Designing a nanobody against a MarR family regulator

The target was a MarR family transcriptional regulator from Pseudomonadota.

Target sequence: MPVHYFTDFMMDTAMLQTESSARRNFAIQLGQTTRLWRRVIDRELQPYGLTQAAWLPLLFIARGDAPIHQKALAESLGLDASAVVRVLDNLQKQGVIERREGNDRRFKEIHLTESGIALVNRVELIAAQVRNQALEGVSEQDIQQVSRVIGQVIDNLSQTESRQS

Starting nanobody, numbered sequentially rather than by an antibody scheme: EVQLQASGGGLVQAGGSLRLSCAASGSGYIRASMAWYRQSPGKERELVAKSAKGEKTYADSVKGRFTISNDAAKNTVDLQMNSLKPEDTAVYYCNAKVIRAGSFGLLERDVWGQGTQVTVSS

The predicted pose of the binder on its target:
Amino acid sequence: MPVHYFTDFMMDTAMLQTESSARRNFAIQLGQTTRLWRRVIDRELQPYGLTQAAWLPLLFIARGDAPIHQKALAESLGLDASAVVRVLDNLQKQGVIERREGNDRRFKEIHLTESGIALVNRVELIAAQVRNQALEGVSEQDIQQVSRVIGQVIDNLSQTESRQS
Amino acid sequence: EVQLQASGGGLVQAGGSLRLSCAASGSGYIRASMAWYRQSPGKERELVAKSAKGEKTYADSVKGRFTISNDAAKNTVDLQMNSLKPEDTAVYYCNAKVIRAGSFGLLERDVWGQGTQVTVSS
Repeated sequence: MPVHYFTDFMMDTAMLQTESSARRNFAIQLGQTTRLWRRVIDRELQPYGLTQAAWLPLLFIARGDAPIHQKALAESLGLDASAVVRVLDNLQKQGVIERREGNDRRFKEIHLTESGIALVNRVELIAAQVRNQALEGVSEQDIQQVSRVIGQVIDNLSQTESRQS
Repeated sequence: EVQLQASGGGLVQAGGSLRLSCAASGSGYIRASMAWYRQSPGKERELVAKSAKGEKTYADSVKGRFTISNDAAKNTVDLQMNSLKPEDTAVYYCNAKVIRAGSFGLLERDVWGQGTQVTVSS
């Protein structure tokens, strides 16, 4: 092996000896933040009988510029066809969506009902209330900087994952 | 992963027409909106036309002359520009607001295409 590889290994060892607590804790704190945030949202949504499996698809349907088709929804959620069918059947039984034939007869369009719109508005309000509570005392500048940092970490990790394929 | 490609620009005489097209690629997202912007030298980028939730919005300077339309079969958003004036000369950019699934919500981001030059001669 080239001497260069041995030197790189020794630099990695030295880096461990100088690693700060902030650097070591970074991933741990991100994980804790995500778990707490999800738990608070889930608790606030419990009175409405919504699981994440239901309200996430509902938000997708609400946010699209055009009516979404079932295949596109499945792809966006990373679900297979049978899983997305079960979610949509349940939402339709609740009266919050309906399926209509669109211009492309190969695919049915998914539309919110009046009840579905009201439910989406409630979910979005609760999500906003949780954000306001969680971000109290945090400046917009800090939020933007943290978002940029987290974006870079995501990019770095995505590159590592691609190399293993 | 989502990429937008704008095309259809060129040189045209005043009073003429051009059709710009914005093709989207990639999967695993939905579009919340599509828009066309333009930028003339020395000026800020300005909104020309936007399509969101079935509503279409136009800058006052192009109302009645420009039409934004969605072509679902080609996965494109087009801008039909009629009765072109020298003042319409600019680089035109398409923009999409796209949404992907996150851990416990939706991630929104703006995606921009490369510009396409439109030049309207007197």

All structures and binding effects described here were computed, and none was measured.

1. The first round applied S51K to the starting nanobody, whose CDR2 residue S51 only grazed target D65. The mutation was predicted to be tolerated, and the start remained the reference, the best design so far. K51 formed a salt bridge with D65, and the backbone of binder G54 hydrogen bonded to it too. The cost of desolvating the charges may have cancelled the gain.

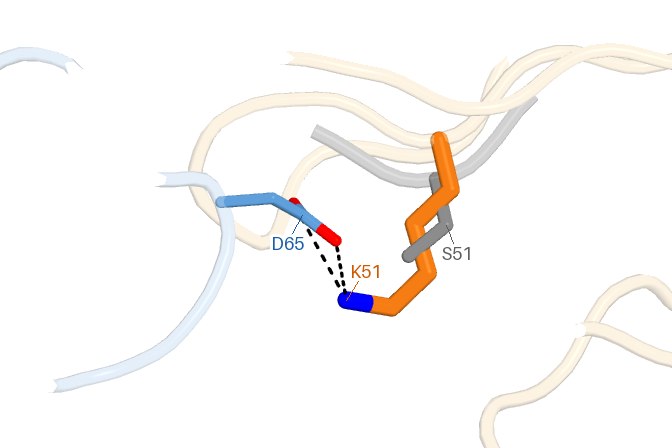
S51K beside target D65, with the old side chain gray, the new one orange and target residues blue. These views use one predicted model apiece and draw its polar contacts as dashes; the text follows the consensus of the predictions, so the two can differ.

2. In I30N+F104L, I30 of CDR1 had rested against target F60 and I68, and F104 of CDR3 against target T34, W37, R38 and I41. The pair was predicted to be advantageous and entered the reference. N30 stayed against F60 and hydrogen bonded to its backbone, while L104 retained T34, W37 and R38. Either the new bond or an easier fit for leucine could have been responsible.

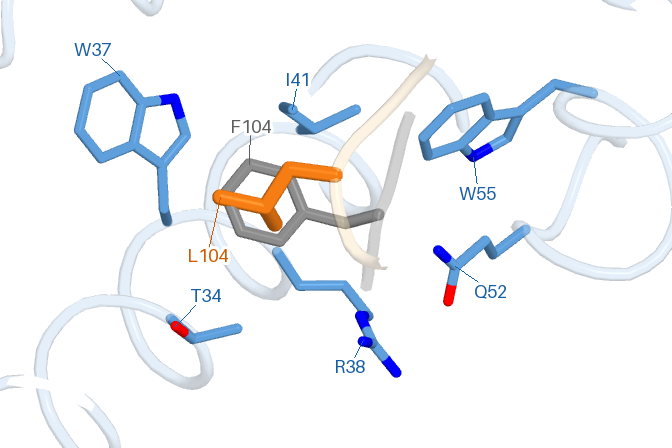
F104L among target T34, W37, R38 and I41.

3. G102I+S103I altered CDR3, where G102 had brushed target Q52 and L56, and the S103 backbone had hydrogen bonded to target R38 and Q52. This was predicted to be damaging. I103 kept the Q52 bond but lay against R38 instead of bonding to it, and binder A101 reached target L56. I102 added no substantial contact, so its branched side chain may only have strained the loop.

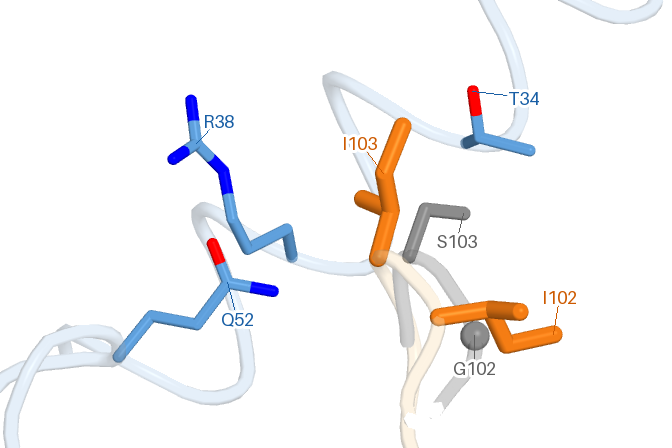
G102I+S103I with target T34, R38 and Q52.

4. S27Q+G105A replaced S27, which had skimmed target E75, and G105, which had skimmed target W55 and L56. The combination was predicted to be damaging. Q27 remained marginal at E75, as did A105 at L56, so the contacts did not explain the loss.

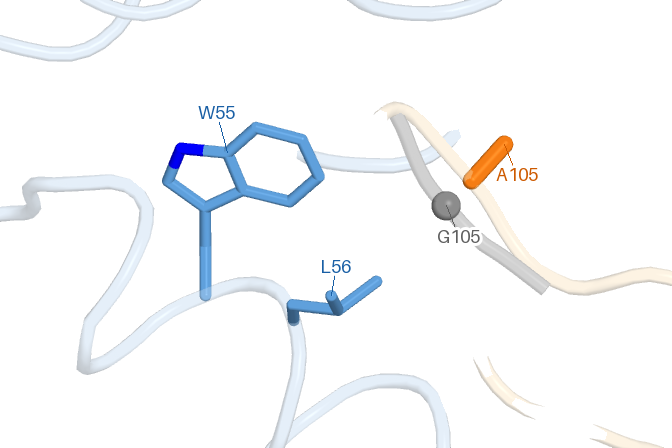
G105A beside target W55 and L56.

5. Before I99G+E108A, binder I99 had lain against target F60 and R63, and binder E108 had formed a salt bridge with R63. The change was predicted to be severely damaging, and the variant could not be placed reliably on the target. Removing both nonpolar contact and charge pairing around R63 probably undermined the site, though neither mutation was isolated.

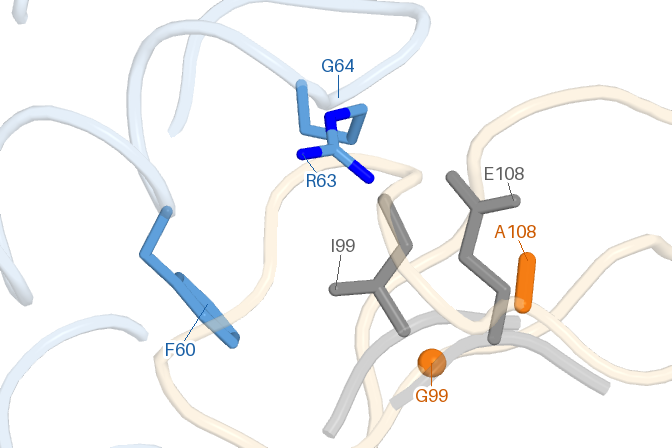
I99G+E108A laid onto the earlier design's pose, with target F60, R63 and G64.

6. S103I alone revisited the serine whose backbone had bonded to target R38 and Q52. It was predicted to be tolerated, leaving the reference unchanged. I103 touched target T34 and kept the Q52 bond, which needs no particular side chain, while binder A101 again met target L56. The comparison pointed to G102I as the liability in round 3, at least alongside I103.

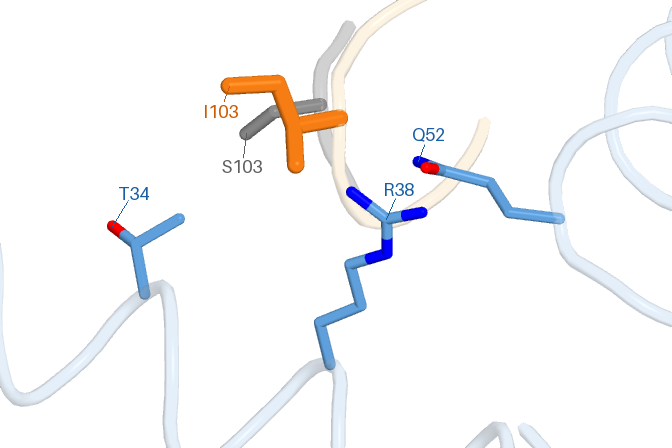
S103I with target T34, R38 and Q52.

7. S27G+R31Y changed CDR1, where S27 had made faint contact with target E75 and R31 had shared a backbone-to-backbone hydrogen bond with target D65. The pair was predicted to be tolerated but was not kept. G27 had no stable contact, and Y31 preserved the main-chain bond. Binder S51, A52 and G54 gained hydrogen bonds to D65 without evident benefit.

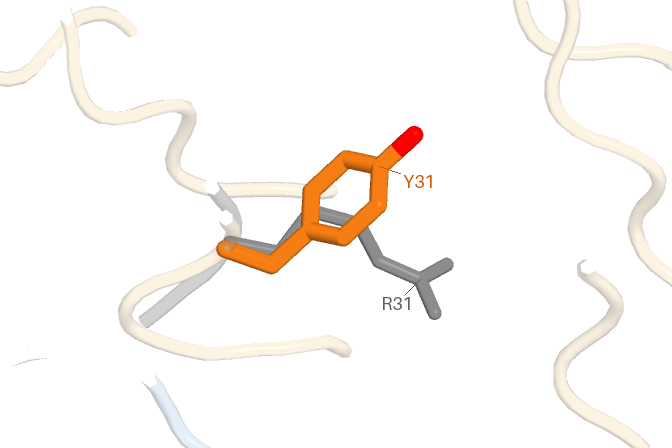
R31Y, with no target residue close enough to be drawn.

8. G105R put a long, charged side chain where glycine had lightly touched target W55 and L56. It was predicted to be severely damaging, and no trustworthy binding geometry emerged. This CDR3 position probably lacked room for arginine or needed a backbone shape that favors glycine, which would also fit round 4.

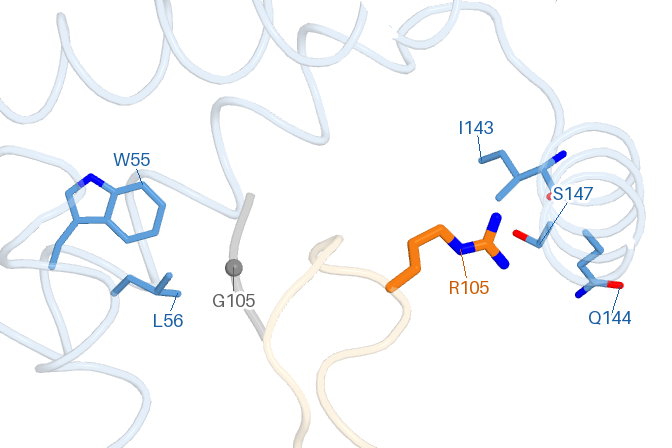
G105R laid onto the earlier design's pose, with target W55, L56, I143, Q144 and S147.

9. With S51M, the serine at the edge of target D65 became methionine. The mutation was predicted to be tolerated, and the reference stood. M51 also only grazed D65. Together with round 1, this suggested that the interface depended little on this side chain.

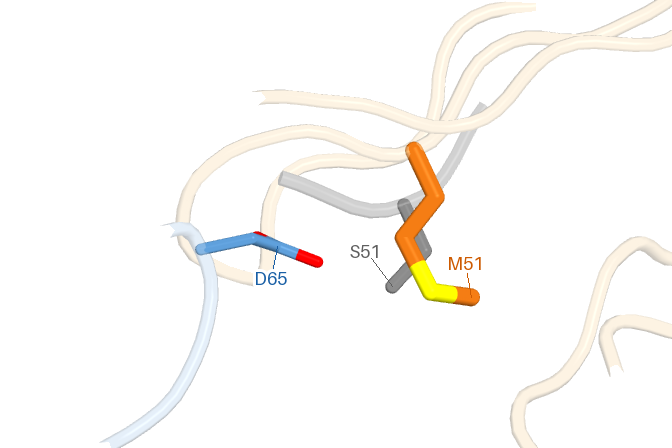
S51M beside target D65.

10. S33K+L104R replaced S33, in slight contact with target D65, and L104, seated against target T34, W37 and R38. Together they were predicted to be severely damaging. K33 found no lasting partner, and although binder A101 reached target L77, R104 lost W37 and brought its positive charge near R38. Repulsion may have contributed, but so may the lysine.

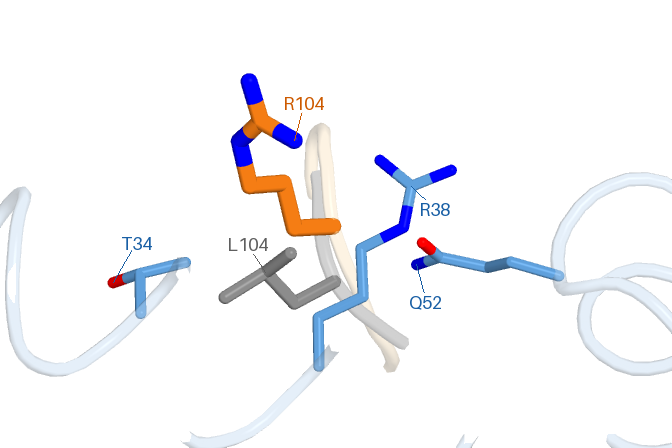
L104R with target T34, R38 and Q52, the old binder laid onto the new pose.

11. I99P substituted proline for the isoleucine lying against target F60 and R63. This single mutation was predicted to be severely damaging, with no dependable model of the complex. Proline restricts the backbone and, like glycine in round 5, lacks isoleucine's reach, so that nonpolar bulk probably mattered.

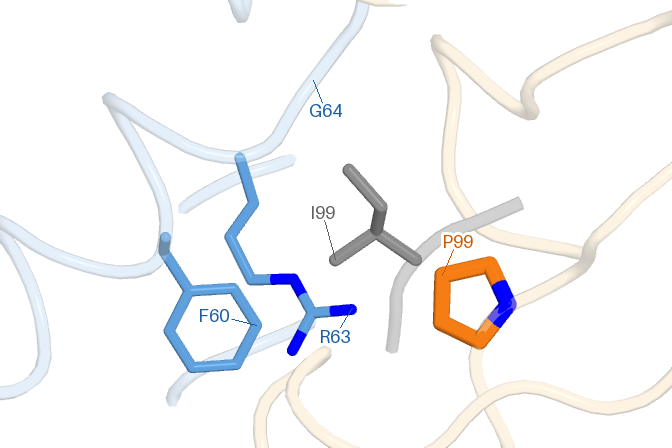
I99P with target F60, R63 and G64.

12. In G28K+L104R, G28 had brushed target E75 and S76, while L104 had covered target T34, W37 and R38. The pair was predicted to be tolerated and was not carried forward. R104 lay against R38 and target Q52, despite sharing R38's charge. K28 met target A66, and binder Y29 met target A66, P67 and I68, while binder N30 lost its packing against target F60 and binder S103 its bond to Q52. The new CDR1 contacts may have offset a cost of arginine, or S33K may have caused much of the loss in round 10.

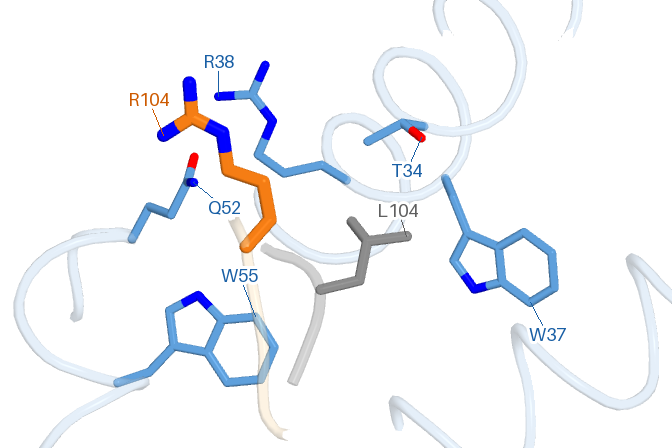
L104R among target T34, W37, R38, Q52 and W55.

13. K53R+G105A changed K53, which had hydrogen bonded to the backbone of target A62 and through its own backbone to target D65, and G105, on the fringe of target W55 and L56. It was predicted to be damaging. R53 kept the D65 bond, lost the A62 bond and approached the like-charged target R63, while binder S51 and G54 gained bonds to D65. A105 only grazed L56. Repulsion was plausible, but G105A, shared with round 4, was also suspect.

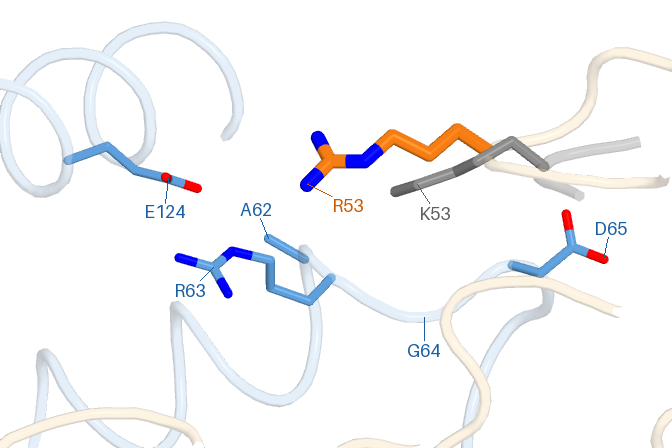
K53R with target A62, R63, G64 and D65.

14. A32V enlarged a CDR1 alanine that had scarcely reached target R63 and D65. It was predicted to be advantageous and joined the reference. V32 settled against R63, suggesting that its extra methyl groups filled space beside the arginine already held by binder I99, L106 and E108.

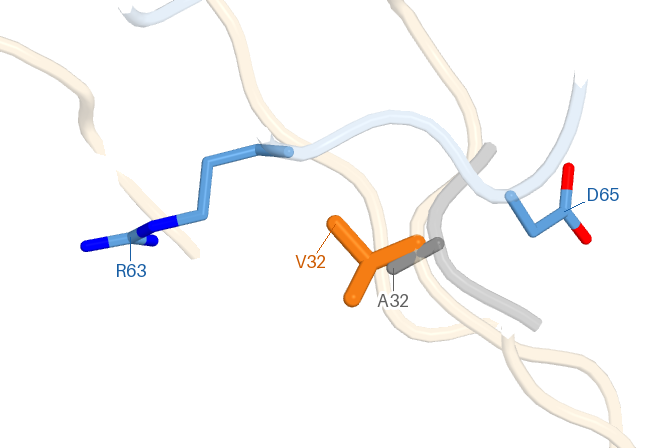
A32V beside target R63 and D65.

15. V32D+A101I replaced that valine against target R63 and the alanine resting on target L56. The result was predicted to be damaging. D32 formed a salt bridge with R63, I101 contacted target L56, F60 and L77, and binder N30 bonded to the R63 backbone, but binder R31 lost a salt bridge with target D65. Burying a carboxylate or crowding position 101 may have outweighed the added contacts.

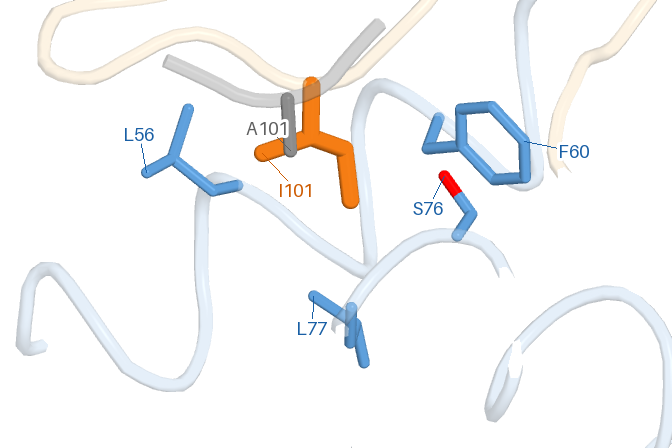
A101I among target L56, F60, S76 and L77.

16. S103T+G105P returned to S103, backbone-bonded to target R38 and Q52, and G105, lightly touching target W55 and L56. These mutations were predicted to be severely damaging. P105 and binder L106 lay against L56 and binder A101 met target S76, but T103 had no stable contact and binder L104 left target T34, W37 and R38. Proline probably reshaped the loop, although threonine's share was unknown.

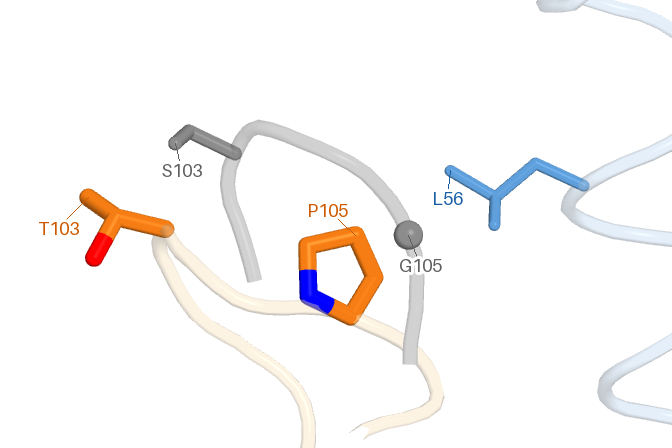
S103T+G105P with target L56, the old binder laid onto the new pose.

17. G54H+A101P changed G54, which had no consistent target contact, and A101, which had rested on target L56. The pair was predicted to be advantageous and became part of the reference. P101 nestled against target F60, S76 and L77, H54 still lacked a steady partner, and binder K53 leaned on target D65. Proline may have supplied nonpolar surface while steadying CDR3, but an indirect contribution from histidine could not be excluded.

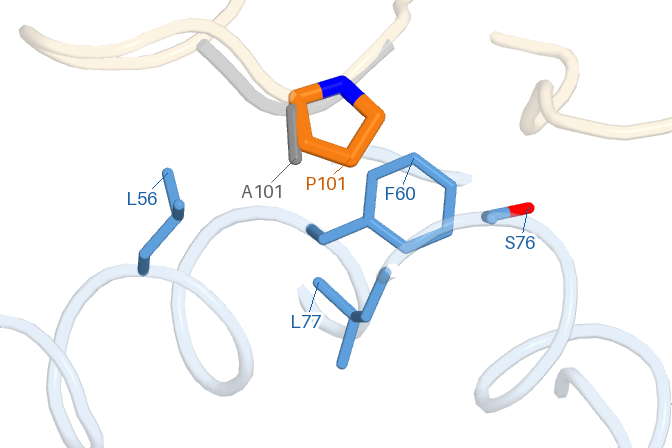
A101P among target L56, F60, S76 and L77.

The best design overall carried I30N+A32V+G54H+A101P+F104L. Its interface was modelled with confidence, and it was predicted to be a far better binder than the start.

Final sequence: EVQLQASGGGLVQAGGSLRLSCAASGSGYNRVSMAWYRQSPGKERELVAKSAKHEKTYADSVKGRFTISNDAAKNTVDLQMNSLKPEDTAVYYCNAKVIRPGSLGLLERDVWGQGTQVTVSS

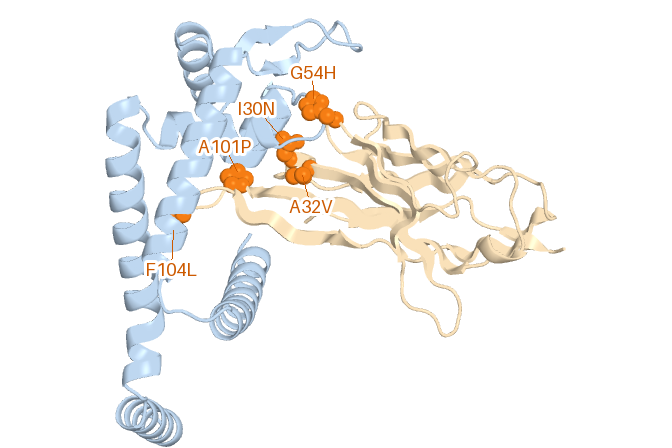
The whole final complex, with the target pale blue, the binder pale orange and side chains that differ from the start as orange spheres.

The predictions favored a binder built around target F60 and R63, with aliphatic I99 and L106 against both, acidic E108 paired with R63, and N30 bonded to the F60 backbone. A small nonpolar valine at binder position 32 was the only improvement isolated by a single mutation. Binder P101 against target F60, S76 and L77, and binder L104 against target T34, W37 and R38, each arrived in a favored pair. Binder positions 31 and 103 bonded through their backbones to target D65 and Q52, respectively, and could accept other side chains.

The predictions also favored keeping glycine at binder positions 102 and 105 and avoiding glycine or proline at 99. Aspartate at 32, lysine at 33 and arginine at 53 appeared only in disfavored pairs. Arginine at 104, near target R38, was never part of an improvement, and extra polar bonds from CDR2 to target D65 brought no evident gain in predicted binding.